# An antibody Fv against a Halosimplex PRC-barrel domain

The surface that this antibody Fv covers on its target, a PRC-barrel domain containing protein from Halosimplex, is largely charged. Acidic side chains from helices, strands and loops surround a small nonpolar patch, and two strand arginines add a basic site.

Target sequence: MLDDPNWQEYLGVRVRDRGKPVGTVVDFDADRAAFYLEPSPEIDENTWDGLGWGDRADYDRNWEDVDYDRWRDGESDLPVDYDEWPCTLPNARLEESEDGEELRLVSAT

Starting Fv: VH: QVQLVQSGAEVKKPGASVKVSCKAFGYTFTRHYIHWVRQAPGQGLEWVGWILPFTGRTNYAQKFQGRVTMTRDTSISTAYMELSRLRSDDTAVYYCARQDVAYRALFIWGQGTMVTVSS VL: DIQMTQSPSSVSASVGDRVTIACRASESVEYYLNWYQQRPGKAPQLLIYAVKRLQSGVPSRFSGSGSGTDFTLTINSLQPEDFATYYCQQGDSNPWTFGGGTKLEIK

Backbone model:
């Protein structure tokens, strides 16, 4: 099984990479073994680039007002027409903080 | 359209319990936290807690710990809040509200349920 | 727990006025600062989330600003429908907390 059996407990939990903001867990795709994130508004450019999410300016122009649930539900007036959500963590390992308030990104492809 | 519809007003005696329901429409119920917020007459907003319908996990404000129970029935897209050992100062309007996952804001609110506790 | 302090607790203003409402958090809430409007007898409605983002359908005369612990809601050119109570709220950590509210009344 490619699923993380506890991924539902991660819904709405913020993710950090070495203390830097990444995003918030909004879904998991078992076929891709990928967490889907809403990116943090505070994510810095180096973190963004290291995650392979494509051109930041293109994202800001086309996706910033498109939250995950609107895209997943296929709302007809969205500015984007893509088959895939852009902000994913394929094959990532996430570890809970001691207080359970956030997740630490340990590894990602 | 996305909305939350709550059960009707309740009048209770001190020491009783009340269970308020919150039925969700127009979205995937299991994917969004449901919060409960109360407002005593003439007062501000007070957070009671949340439930994640996917797992049934809850978080309660310390003031209500041991007296509140939040549950859900995913088959009918309904969240519940039960408050026990009621006192007169529990008299309030109780709202359910849906959290936006990423920004932790309450995007959609139910209409409110007045709970009156009087002898 | 993070305390949210709003000021003023009430304000009288006229249609066309500019109104500013302050919200201070006892510790940083990052960008998890939200504003709600509540009209008499109605449920609260989200106005602004993530400090400055307008909820869908909210007129552009509303704006939010601030960072960390100090935040401001501004209403430019006040309209009759804006007379309501306004609340800030932090979602940074549990328990979630609200400011005490600011009642905006017609002069």
């Amino acid at each position: 099984m490619l699923d993380d059996p506890n991924w539902q407990e991660y819904l709405g939990v913020r993710v950090r990479d070495r203390g830097k903001p990444v995003g918030t867990v909004v879904d998991f795709d078992a076929d891709r073994a990928a967490f889907y994130l809403e990116p943090s508004p505070e994510i810095d450019e180096n973190t963004w680039d290291g995650l392979g999410w494509g051109d930041r300016a293109d994202y800001d122009r086309n996706w910033e007002d498109v939250d995950y649930d609107r895209w997943r539900d296929g709302e007809s007036d969205l500015p984007v027409d893509y088959d895939e959500w852009p902000c994913t963590l394929p094959n990532a390992r996430l570890e809970e903080s001691e207080d359970g308030e956030e997740l630490r990104l340990v590894s990602a492809t | 359209q996305v909305q939350l519809v709550q059960s009707g007003a309740e009048v209770k005696k001190p020491g009783a319990s009340v269970k308020v329901s919150c039925k969700a429409f127009g979205y995937t119920f299991t994917r969004h936290y449901i919060h409960w917020v109360r407002q005593a007459p003439g007062q501000g907003l007070e957070w009671v807690g949340w439930i994640l319908p996917f797992t049934g996990r809850t978080n309660y404000a310390q003031k209500f710990q041991g007296r509140v129970t939040m549950t859900r029935d995913t088959s009918i897209s309904t969240a519940y809040m039960e408050l026990s050992r009621l006192r007169s100062d529990d008299t309030a309007v109780y709202y359910c509200a849906r959290q936006d996952v990423a920004y932790r804001a309450l995007f959609i609110w139910g209409q409110g349920t007045m709970v009156t506790v009087s002898s | 727990d993070i305390q949210m302090t709003q000021s003023p607790s009430s304000v009288s203003a006229s249609v066309g006025d500019r109104v500013t409402i302050a919200c201070r958090a006892s510790e940083s809430v990052e960008y998890y600062l939200n504003w709600y409007q509540q009209r008499p007898g109605k449920a609260p409605q989200l106005l602004i989330y993530a400090v400055k983002r307008l909820q869908s359908g909210v007129p552009s005369r509303f704006s939010g600003s601030g960072s960390g612990t100090d935040f401001t809601l501004t209403i430019n050119s006040l309209q009759p429908e804006d007379f309501a109570t306004y609340y800030c709220q932090q979602g940074d950590s549990n328990p979630w907390t609200f400011g005490g509210g600011t009642k905006l009344e017609i002069k």

All structures here are computer-generated, and the effects on binding are predicted from them, not measured. Numbering runs sequentially along each chain. Binder residues are marked heavy or light, and unmarked residues belong to the target. Each step modifies the reference, meaning the best design so far, and is compared with it.

## The CDR1 and CDR2 loops

Step 1 evaluates heavy H32Y + heavy F54K + light R53Y, and this binder is predicted to bind far more weakly than the reference. In the reference, heavy F54 rests against W7 and Q8, heavy H32 grazes D69, and light R53 grazes P41 and E64. The variant cannot be placed reliably on the target. Lost aromatic packing may contribute, but the three effects are not separated.

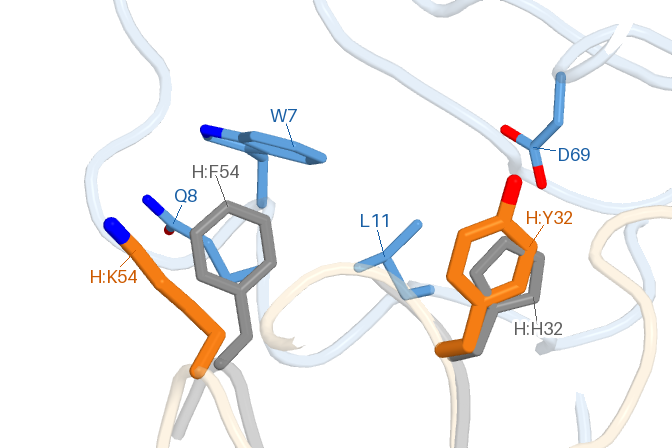
Heavy F54K and heavy H32Y overlaid on the reference pose near W7, Q8 and D69, with old side chains gray, new ones orange and target residues blue. Only one of the repeated predictions is pictured each time, with dashes for its possible hydrogen bonds; only those that persist from model to model count as bonds in the text.

In step 2, given light E30Y, predicted binding drops steeply. The glutamate in CDR-L1 forms salt bridges with R14 and R16, which a neutral tyrosine cannot keep, and no dependable complex emerges. That pairing probably outweighs any repulsion from nearby E42.

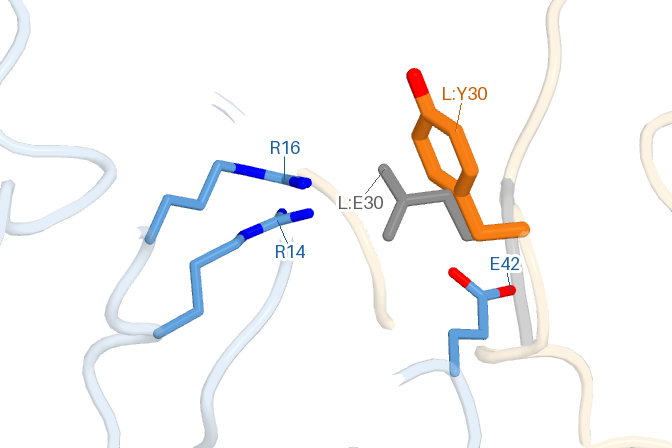
Light E30Y overlaid on the reference pose beside R14, R16 and E42.

Step 3, light R53Y alone, greatly destabilizes the modelled complex, leaving its geometry uncertain. The arginine's glancing contacts with P41 and E64 do not explain so large a loss, although positive charge may suit this acidic neighborhood.

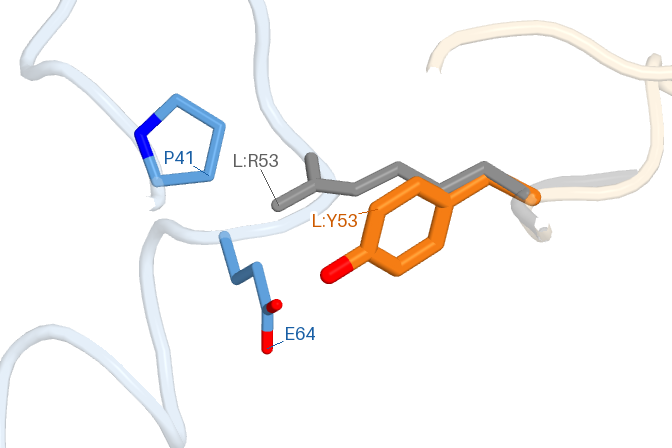
Light R53Y overlaid on the reference pose beside P41 and E64.

After heavy H32L in step 4, the predicted affinity is much lower. The histidine in CDR-H1 only brushes D69, and the leucine variant has no trustworthy placement, so the contacts leave the cause open.

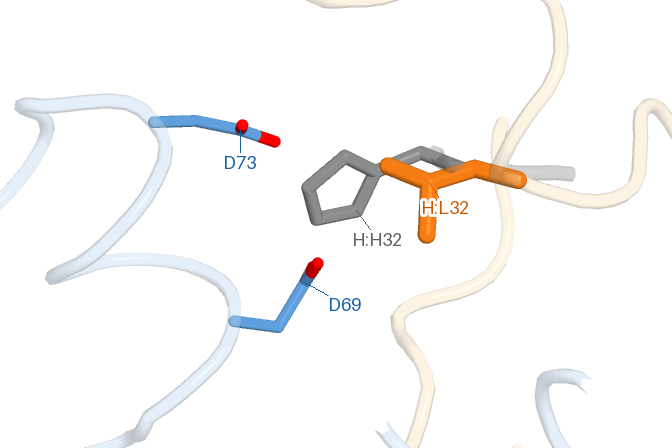
Heavy H32L with D69 and D73.

## The CDR3 loops and their neighbors

Step 5, heavy V101T + heavy A102T + heavy Y103L, is expected to come out far behind the reference. Within CDR-H3, heavy V101 lies against G12 and V26 and heavy A102 against E38, while heavy Y103 has no lasting partner. The new contacts are uncertain. A hydroxyl on the nonpolar patch is one possible cost among the three replacements.

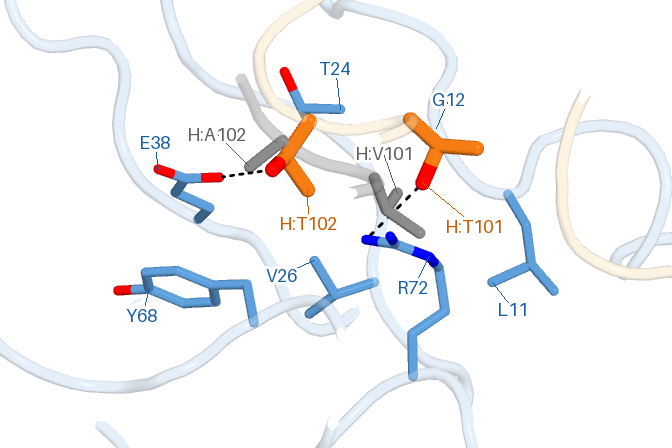
Heavy V101T and heavy A102T with target residues including G12, V26 and E38.

In the presence of light N94L, step 6, computed binding appears greatly diminished. This CDR-L3 asparagine hardly reaches E101, and the variant finds no convincing fit. Leucine might disturb the loop's shape, but the contacts offer no explanation.

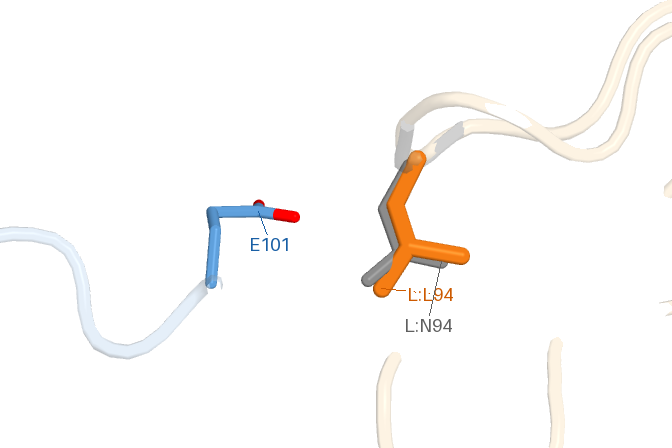
Light N94L overlaid on the reference pose beside E101.

Step 7 evaluates heavy R31V + heavy A102N + light D92E, which is predicted to bind much more weakly than the reference. Heavy R31 forms salt bridges with D27 and D69 and a hydrogen bond to the V26 backbone, none of which a valine side chain can supply. The other replacements add bulk beside E38 and lengthen an acid that pairs with R14. Without a reliable structure, any of them could be responsible.

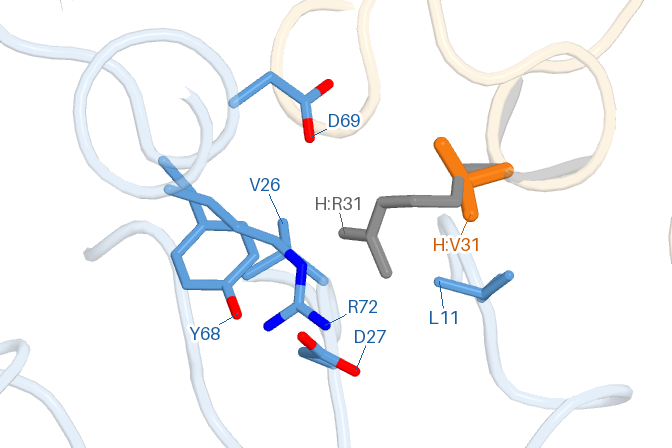
Heavy R31V overlaid on the reference pose near V26, D27, D69 and R72.

Step 8, heavy A102H + heavy Y103I + light R53F, severely destabilizes the predicted complex. No credible binding arrangement remains. Histidine may crowd E38 where alanine fits, and light R53 again gives way to an uncharged ring, but neither effect is isolated here.

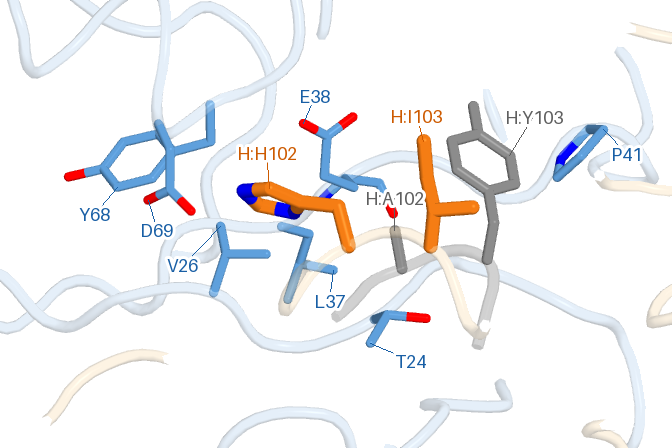
Heavy A102H and heavy Y103I overlaid on the reference pose near T24, E38 and P41.

## The L11 and V26 patch and the P41 loop

After heavy V101L in step 9, the predicted affinity is higher. Leucine keeps valine's contacts with G12 and V26, extends to L11 and D69, and hydrogen-bonds to D69 through its backbone. Elsewhere, heavy T28 gains a hydrogen bond to D73, and the light N94 backbone gains one to E101. The longer aliphatic side chain seems to fill the patch better and help seat other loops. This variant becomes the reference.

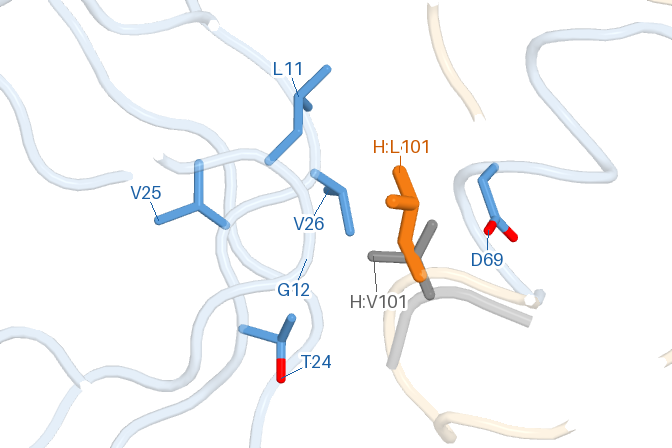
Heavy V101L with target residues including L11, G12, V26 and D69.

Step 10, light Y31K, is expected to fall far behind the new reference. The tyrosine lies along S40, P41 and E42, whereas the lysine variant cannot be positioned with confidence. This loop apparently gains more from a broad ring against its proline than from a positive charge near E42.

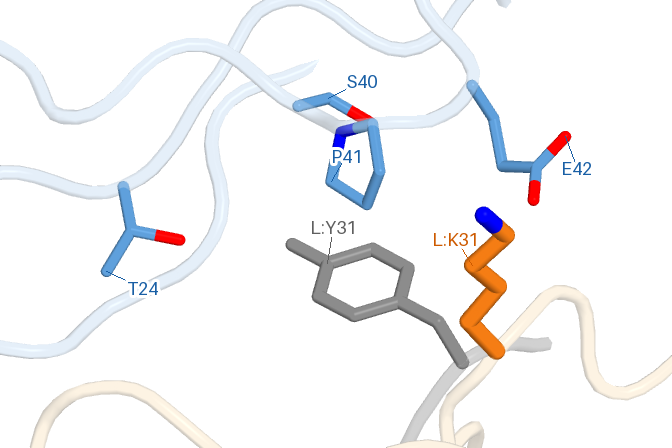
Light Y31K with T24, S40, P41 and E42.

With heavy L101H present in step 11, modelled binding appears diminished. Histidine still meets L11 and V26 but loses G12 and D69, including the backbone hydrogen bond. The bonds from heavy T28 to D73 and light N94 to E101 also disappear. A flat, polar ring seems to fit the patch less well than leucine, so size alone is unlikely to explain step 9.

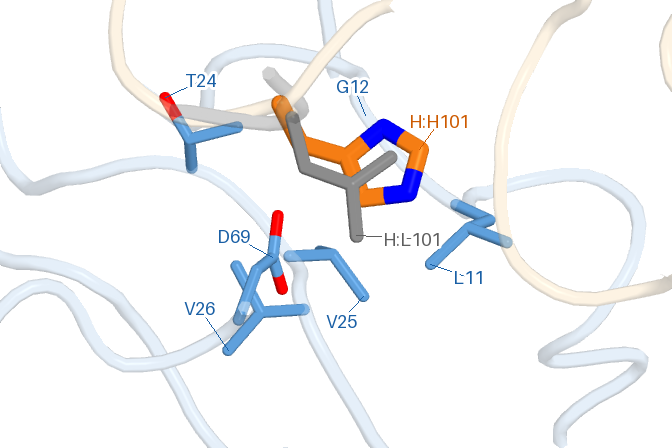
Heavy L101H with target residues including L11, G12, V26 and D69.

Step 12 evaluates heavy Y27H + light Y31L + light N94S, and this binder is predicted to bind more weakly than the reference. Light L31 keeps P41 and E42 but loses S40, and light S94 lacks the backbone hydrogen bond to E101. Heavy H27 skims only D73, where tyrosine also skims E75, and heavy Y33 no longer rests on L11. Several small losses may add up.

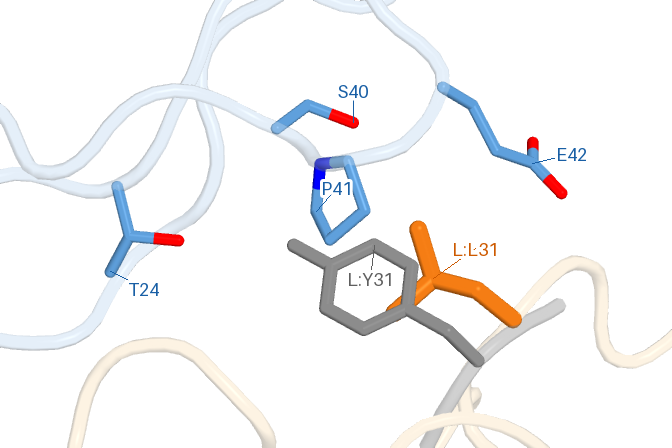
Light Y31L with T24, S40, P41 and E42.

## Contacts spanning the heavy and light chains

In step 13, given heavy F54Q + heavy L101H + light Y31Q, predicted binding drops sharply. The old side chains cover W7 and Q8, the nonpolar patch and the P41 loop, respectively. The variant's contacts cannot be assigned, but making all three sites more polar plausibly compounds the cost of heavy L101H alone.

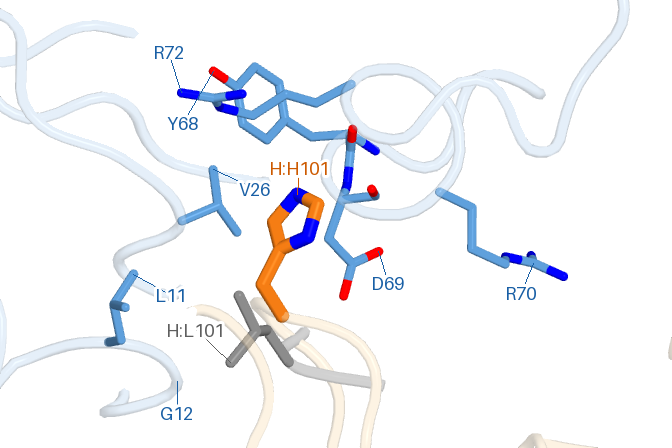
Heavy L101H overlaid on the reference pose near L11, G12, V26 and D69.

Step 14, heavy R31A + light E30D + light Y49H, strongly destabilizes the computed complex, and its arrangement is unresolved. Alanine cannot keep the arginine's bonds to D27 and the V26 backbone, and aspartate may be too short to span R14 and R16. Light Y49, in the framework, has no persistent target contact. The share of each replacement is unknown.

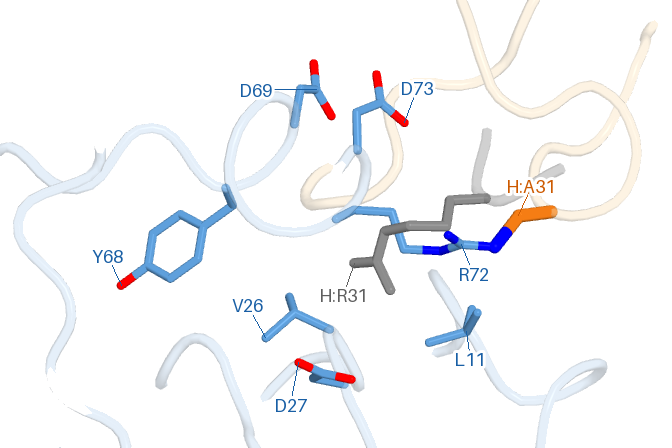
Heavy R31A with target residues including V26, D27 and R72.

After heavy L101H + light Y31L + light Y49Q in step 15, the expected affinity is much lower. The first two replacements reduce packing at the patch and the P41 loop in steps 11 and 12. Here no reliable fit survives, perhaps because both sites weaken together or because the framework change adds an indirect cost.

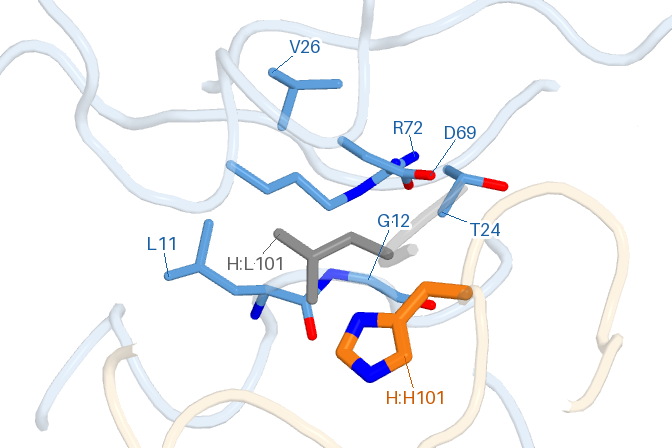
Heavy L101H with target residues including L11, T24, V26 and D69.

Step 16, heavy F54V + heavy D100H + light V51I, is predicted to come out ahead of the reference. Heavy D100 sits near the like charges of D67 and D69, whereas histidine lies against D67 and hydrogen-bonds to it. Heavy V54 keeps Q8 but gives up W7 and L11, and light position 51 has no regular target contact before or after. Heavy A102 gains packing with T24, while light N94 loses its bond to E101. Relief of repulsion is a plausible source of the gain, though no variant isolates it. All three replacements are kept.

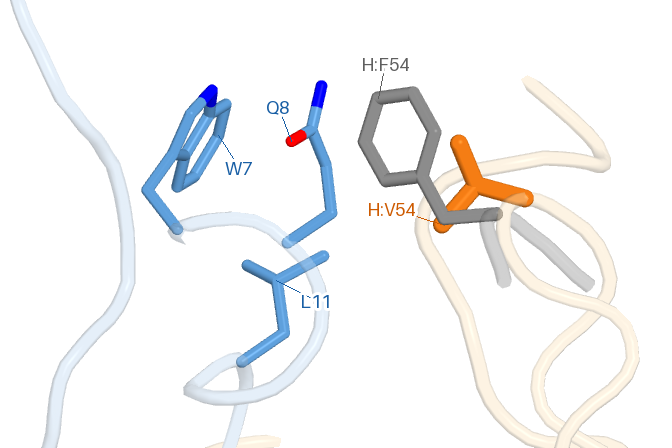
Heavy F54V with W7, Q8 and L11.

## The interface as a whole

The best design is that of step 16, carrying heavy F54V + heavy D100H + heavy V101L + light V51I. It is predicted to bind far better than the starting Fv, with moderate confidence in the modelled interface.

Its sequence: VH: QVQLVQSGAEVKKPGASVKVSCKAFGYTFTRHYIHWVRQAPGQGLEWVGWILPVTGRTNYAQKFQGRVTMTRDTSISTAYMELSRLRSDDTAVYYCARQHLAYRALFIWGQGTMVTVSS VL: DIQMTQSPSSVSASVGDRVTIACRASESVEYYLNWYQQRPGKAPQLLIYAIKRLQSGVPSRFSGSGSGTDFTLTINSLQPEDFATYYCQQGDSNPWTFGGGTKLEIK

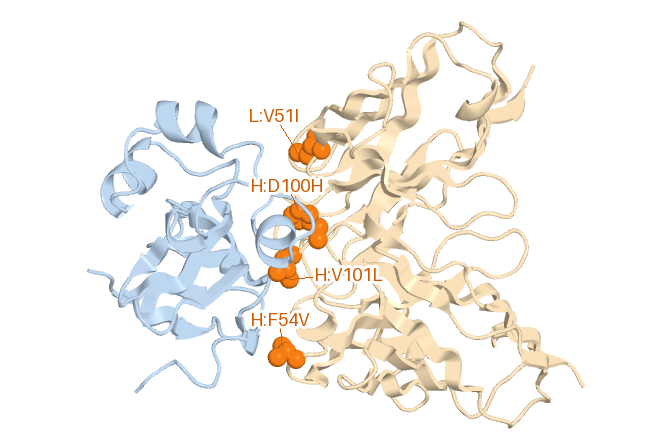
The whole final complex, with the target pale blue, the binder pale orange and side chains that differ from the start as orange spheres.

The predictions favor an aliphatic center surrounded by matched charges. At heavy position 101, leucine suits L11, G12 and V26 better than valine or histidine. Light E30 and light D92 supply acids for the basic site at R14 and R16, heavy R31 pairs with D27, and the ring of light Y31 covers the P41 loop. The best design also puts a hydrogen-bonding histidine at heavy position 100 and keeps a small alanine at heavy position 102. Support for those two, as for heavy R31 and light D92, comes only from combined replacements.

The same predictions argue against removing salt bridges, putting polar groups on the central patch and, more tentatively, placing an acid beside D67 and D69. They also favor keeping the polar residues heavy H32, light R53 and light N94: although these scarcely meet the target in the starting model, a single more hydrophobic replacement at each carries a large predicted cost.